# Editing a nanobody against a Streptomyces DUF3883 domain

The surface this nanobody covers is one face of a helix, together with a neighbouring strand and loop, on a DUF3883 domain-containing protein from Streptomyces. The face mixes small alanines with histidines and acidic side chains. All structures and outcomes here are computed predictions, untested by experiment.

Target: MPIPFNPDQPEDAPLDRSPGFTAEQVEGKKKPQRRRRGAGYISDPKKRKTIELHAEDHAVAHYEARGWTVEKLGKPYDLRCTRGTEERHVEVKGTTGAPTNVELTINEVLHARDKNNTVALYVVSDIKVDTHTDPYTASEGRVSHYPDWEPAEEDLRPRKYEYRLPDTTG

Starting nanobody: EVQLVESGGGLVQPGGSLRLSCTASGMISGLILMGWYRQAPGNQRELAATIFSDGSPYYADSVKGRFTISRDKNTVYLQMNSLKPEDTAVYYCHLYPSRTYVGKGNYWGQGTQVTVSS

Predicted structure:
Amino acid sequence: MPIPFNPDQPEDAPLDRSPGFTAEQVEGKKKPQRRRRGAGYISDPKKRKTIELHAEDHAVAHYEARGWTVEKLGKPYDLRCTRGTEERHVEVKGTTGAPTNVELTINEVLHARDKNNTVALYVVSDIKVDTHTDPYTASEGRVSHYPDWEPAEEDLRPRKYEYRLPDTTG
Amino acid sequence: EVQLVESGGGLVQPGGSLRLSCTASGMISGLILMGWYRQAPGNQRELAATIFSDGSPYYADSVKGRFTISRDKNTVYLQMNSLKPEDTAVYYCHLYPSRTYVGKGNYWGQGTQVTVSS
Repeated sequence: MPIPFNPDQPEDAPLDRSPGFTAEQVEGKKKPQRRRRGAGYISDPKKRKTIELHAEDHAVAHYEARGWTVEKLGKPYDLRCTRGTEERHVEVKGTTGAPTNVELTINEVLHARDKNNTVALYVVSDIKVDTHTDPYTASEGRVSHYPDWEPAEEDLRPRKYEYRLPDTTG
Repeated sequence: EVQLVESGGGLVQPGGSLRLSCTASGMISGLILMGWYRQAPGNQRELAATIFSDGSPYYADSVKGRFTISRDKNTVYLQMNSLKPEDTAVYYCHLYPSRTYVGKGNYWGQGTQVTVSS
């Protein structure tokens, strides 16, 4: 039985971030910039949504061009693609940065590891966002497509834990 | 507003070549892909070839190896070699923009006839 995941926080950890952390490296200098740039975090929800929609459009165009019928779900995965007897579940990730890392929820990992599923990971990187329009617009994008994807444990690094409190001695 | 200008169709003998072109004006950024669909009489419109904004092409199996799609900014070209009677169809230019642009959907050309007959 997959471990249920609480999705309260996944939107707060965007793909585009910069480092600015480790405690050992603060001995005597690290002056963080006044602005919270060190987070590399995209705090503008309109920008995050624009990136997401643009990446989804890329993935839909990719699969439809190859003869798949595409259903946009959002949960438990982004796209359900069918073609004849084939069914593929697609996780879509977008970033304005390079295609080096993506963030996954535990539910996405468990879904991709379930042998009953055929899961693809579709990453659109180098997206350009114009924030001077309303609504924001996006263009470009470089595709990294992993059509039979199962994340290996050694390629994952945890970012957030849910901690179950121990019972108190009573 | 988007304007599409298609050219290059015509009558050709089997084994011949044609080059289609389609120029989009008024939409330079935000295009996810450009391409060509075709429709023979009595059939549904089907993909022939597409090219994505990153230059990656995709071809239907029926044309792979004979057709070459390319893009130069707002113009998409389809080089069609070794044409067969089965390639006879109306060819439609297709633009697929990002939905992040307000007030747009898929854009289709008026179509250009390609006839392959001896």

Numbering runs sequentially along each chain, without an antibody scheme. Target residues are always labelled as such; all others belong to the nanobody.

Initially, CDR1 and CDR2 lie along the helix from target H54 to R66, while CDR3 spans the helix and the strand at target T137 and A138. Each mutant is compared with the incumbent, the best design so far.

## 1. G30→T, Y58→W, R99→Y

With G30→T, Y58→W and R99→Y, predicted binding suffers badly. The mutant has no reliable pose. In the incumbent, G30 grazes target A138 and S139, Y58 rests on target R66, and R99 forms salt bridges with target E56 and D57. Tyrosine cannot supply that positive charge, a plausible but unisolated cause.

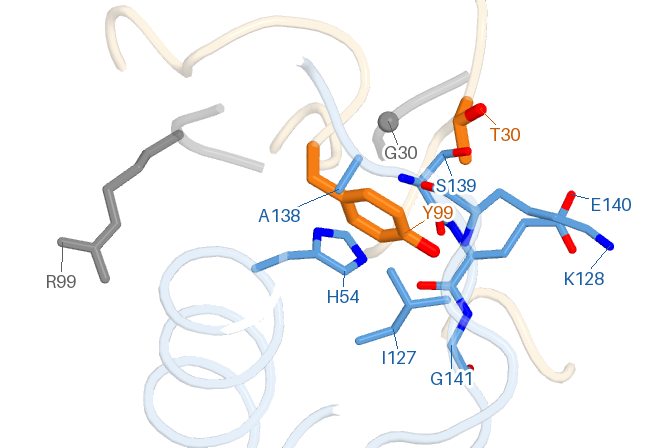
R99→Y and G30→T on the earlier pose near target H54, A138 and S139, with old side chains gray, new ones orange and target residues blue. Dashes in these pictures mark polar contacts in a single prediction; only those that persist from model to model count as bonds in the text.

## 2. S98→E, R99→D, T100→Y

As a result of S98→E, R99→D and T100→Y, predicted affinity decreases sharply. Again, no dependable pose emerges. The original S98 hydrogen-bonds to target H54, and T100 to the backbone of target A138. The mutant replaces both and brings negative charge toward target E56 and D57, which probably repel it.

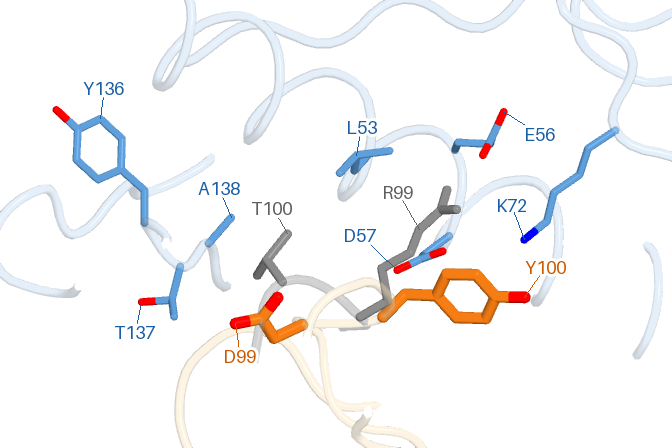
T100→Y and R99→D on the earlier pose, near target E56, D57 and T137.

## 3. Y96→R

What Y96→R does, basically, is boost predicted binding. This CDR3 tyrosine packs against target D57 and A61. Arginine keeps the alanine contact and reaches target E64 with a salt bridge, which seems to outweigh lost packing, including I32 on target H54 and Y101 on target T137. R96 is carried forward.

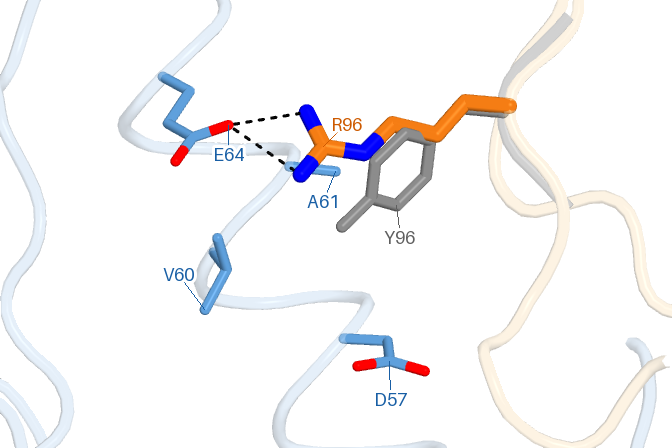
Y96→R beside target D57, A61 and E64.

## 4. L31→F, G105→N

Think of L31→F and G105→N as a large upgrade to predicted binding. Neither position, in CDR1 and CDR3 respectively, steadily touches the target before or after, although Y101 regains target T137. The contacts leave the size of the gain unexplained; better-supported loops are one possibility. Both edits join the incumbent.

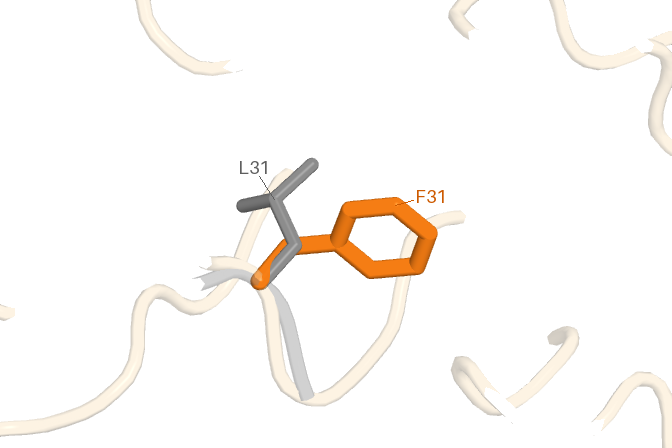
L31→F, with no target residue close enough to draw.

## 5. Y58→H, R96→Y, R99→S

Under Y58→H, R96→Y and R99→S, modelled binding suffers heavily. H58 adds a hydrogen bond to the backbone of target A65, and S99 still hydrogen-bonds to target D57. However, the salt bridges from positions 96 and 99 vanish, and T100 loses its packing on target T50 and T137. The added hydrogen bonding apparently cannot compensate.

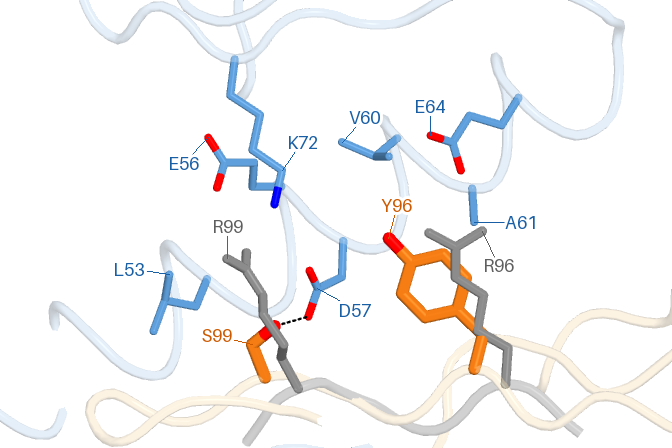
R99→S and R96→Y near target E56, D57 and E64.

## 6. L33→A, R96→Y, P97→L

As a result of L33→A, R96→Y and P97→L, predicted affinity increases. A33 gives up a faint contact with target A61, Y96 trades the salt bridge to target E64 for packing on target D57, and L97 brushes that aspartate. Meanwhile, I32 regains target H54 and N105 now hydrogen-bonds to target D57. Removing the proline may let CDR3 settle differently, though credit cannot be divided. This mutant becomes the incumbent.

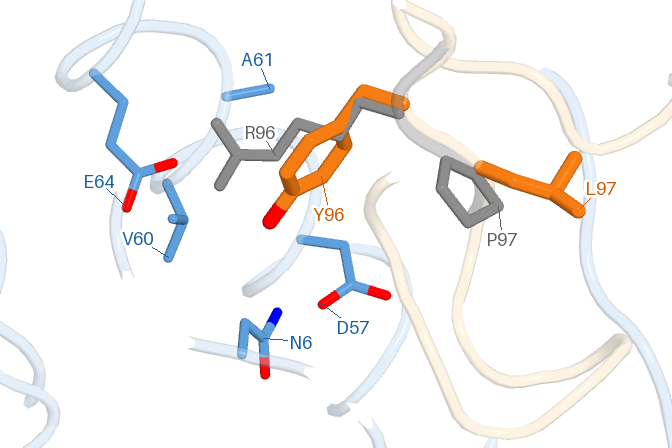
R96→Y and P97→L near target D57, A61 and E64, with the old binder laid onto the new pose.

## 7. T50→N, G103→R, N105→K

What T50→N, G103→R and N105→K do is greatly reduce predicted binding. Nanobody position 50 still only skims target A65, and position 103 stays out of steady contact. K105 turns the hydrogen bond with target D57 into a salt bridge. That looks attractive, so the contacts do not account for the loss.

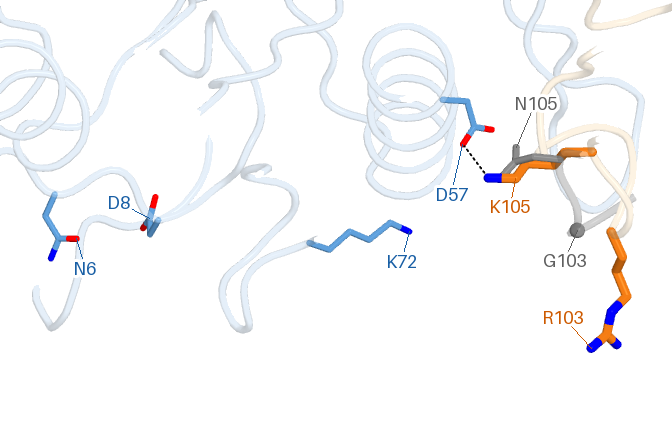
N105→K and G103→R near target D8, D57 and K72.

## 8. Y58→K, R99→Q, Y101→R

Think of Y58→K, R99→Q and Y101→R as a downgrade to expected binding. K58 loses target A65 and puts positive charge beside target R66. Q99 hydrogen-bonds to target D57 but forms no salt bridges, and both R101 and T100 let go of target T137. Any of these changes could contribute.

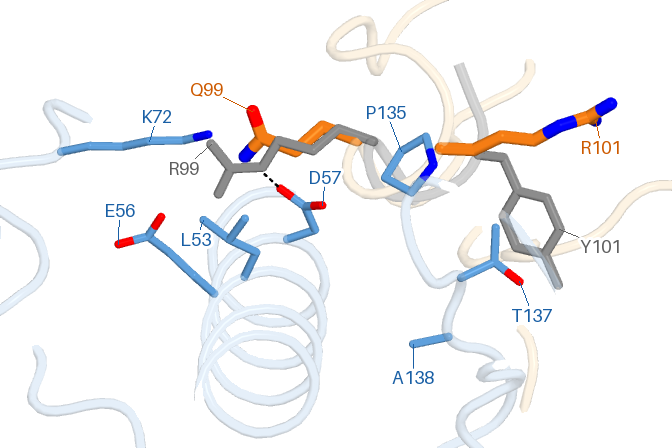
R99→Q and Y101→R near target E56, D57, P135 and T137.

## 9. T100→Q, K104→N, N105→Y

With T100→Q, K104→N and N105→Y, computed binding suffers severely. The pose shifts. Q100 packs on target T50 and L53 but abandons target T137 and the backbone of target A138. Y105 loses the hydrogen bond to target D57, while position 104 remains without steady contact. The shorter threonine may fit better between helix and strand.

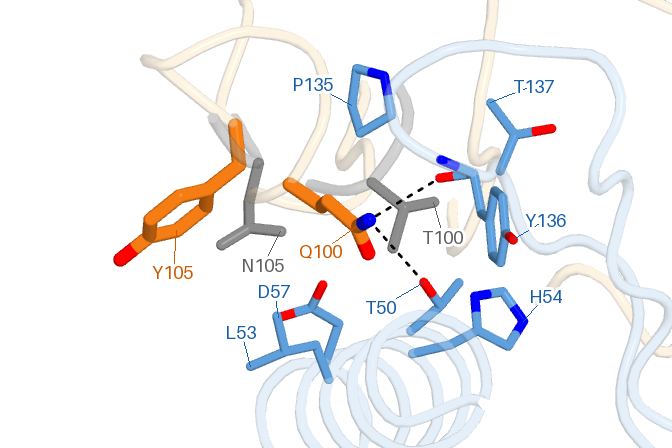
T100→Q and N105→Y near target T50, L53, D57 and T137.

## 10. Y58→W, Y101→F, G103→S

As a result of Y58→W, Y101→F and G103→S, predicted affinity falls steeply. W58 keeps target A65 and R66, F101 extends its packing from target T137 to A138 and S139, and S103 makes no lasting contact. R99 slips off target L53, but this hardly explains so large a drop.

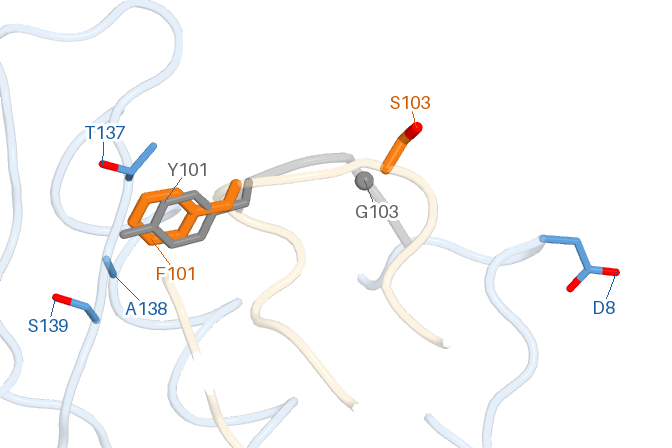
Y101→F and G103→S near target T137, A138 and S139.

## 11. Y101→F, V102→D

What Y101→F and V102→D do is leave predicted binding about as it was. Phenylalanine rests on target T137 as tyrosine does, and position 102 has no steady contact either way. The tyrosine hydroxyl appears dispensable, which points suspicion in the previous mutant toward W58 or S103. The incumbent stays.

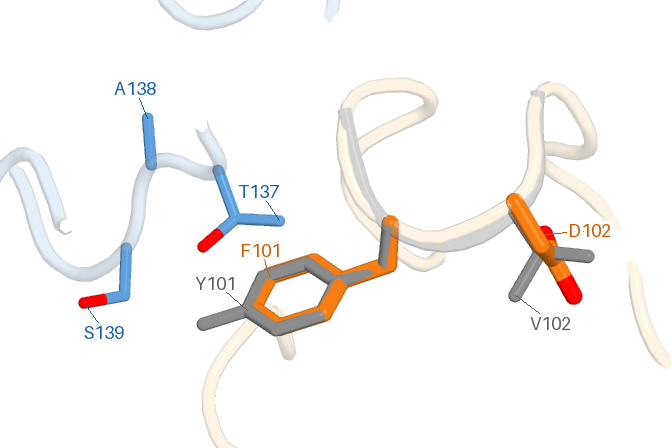
Y101→F and V102→D near target T137, A138 and S139.

## 12. S29→A, Y58→W, L97→A

Think of S29→A, Y58→W and L97→A as a downgrade to modelled binding. Position 29 still brushes target S139 but no longer target E140, W58 covers the same residues as tyrosine, and position 97 still grazes target D57. These contacts reveal little. Every mutant carrying W58 has fared worse, though it never appears alone.

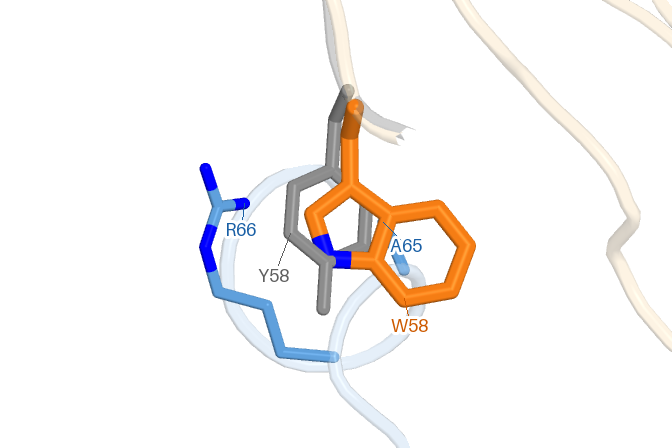
Y58→W beside target A65 and R66.

## 13. I32→R

On the matter of I32→R, predicted binding suffers drastically. No trustworthy pose remains. The CDR1 isoleucine nestles against target H54, D57 and H58. A long, charged side chain probably cannot fit this spot, even with an aspartate nearby, and here a single edit is responsible.

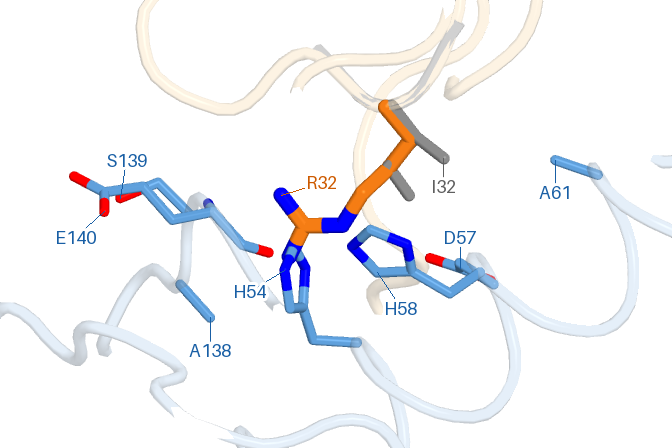
I32→R on the earlier pose, near target H54, D57 and H58.

## 14. F52→L, S53→K, R99→L

As a result of F52→L, S53→K and R99→L, expected affinity decreases greatly. This mutant also lacks a credible pose. It removes the CDR2 ring lying on target A61 and H62, puts lysine where serine skims target H58 and G141, and offers the acidic patch an uncharged leucine. Each is a possible cause.

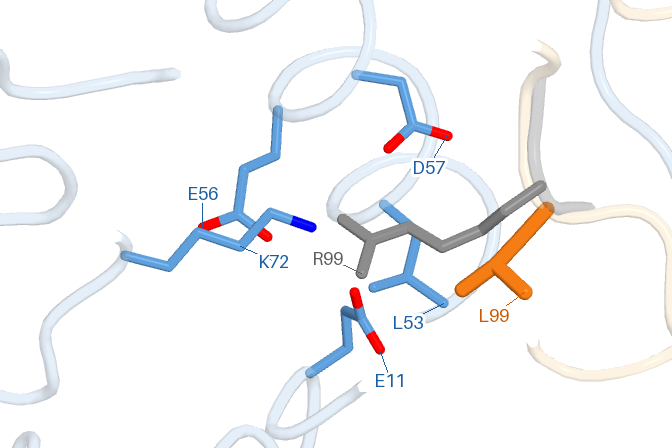
R99→L on the earlier pose, near target L53, E56 and D57.

## 15. Y96→R, N105→G

What Y96→R and N105→G do is strongly reduce predicted binding. R96 recovers the salt bridge to target E64 and packs on target V60 and A61, but target D57 loses both the tyrosine's packing and the asparagine's hydrogen bond. Since R96 helps in mutant 3, its value may depend on its neighbours, or losing N105 may dominate. Neither edit is kept.

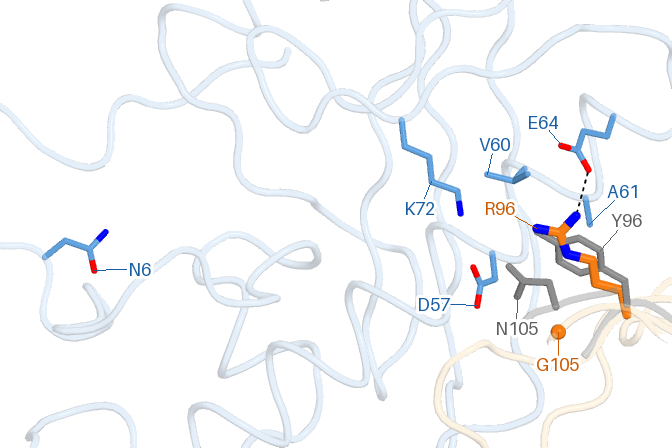
Y96→R and N105→G near target D57, V60, A61 and E64.

## What the predictions favor

The best design is mutant 6, which carries L31→F, L33→A, P97→L and G105→N, with tyrosine restored at position 96. Its modelled interface is confident, and its predicted binding is far better than the starting nanobody's.

Final nanobody: EVQLVESGGGLVQPGGSLRLSCTASGMISGFIAMGWYRQAPGNQRELAATIFSDGSPYYADSVKGRFTISRDKNTVYLQMNSLKPEDTAVYYCHLYLSRTYVGKNNYWGQGTQVTVSS

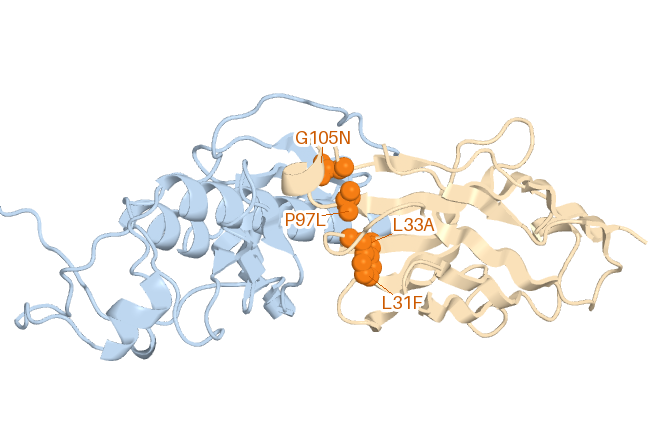
The final complex, with the target pale blue, the nanobody pale orange and side chains that differ from the start as orange spheres.

The predictions favor a binder organized around target D57, with a salt bridge from R99, a hydrogen bond from N105 and packing from I32 and Y96. R99 also pairs with target E56, and every mutant replacing it fares worse, though always alongside other edits.

Along the helix, the favored design uses a small hydrogen-bonding S98 at target H54, a compact hydrophobic I32 between the histidines, and aromatic F52 and Y58 over target A61, H62, A65 and R66. At the strand, it keeps T100 bonded to the backbone of target A138 and an aromatic ring at position 101 on target T137. F31, A33 and L97 are worth retaining despite little direct contact.

The clearest thing to avoid is arginine at position 32. Grouped edits also argue against acids at 98 and 99, larger residues at 100, tryptophan or lysine at 58, and replacing G103 or N105. A new salt bridge does not by itself assure better predicted binding.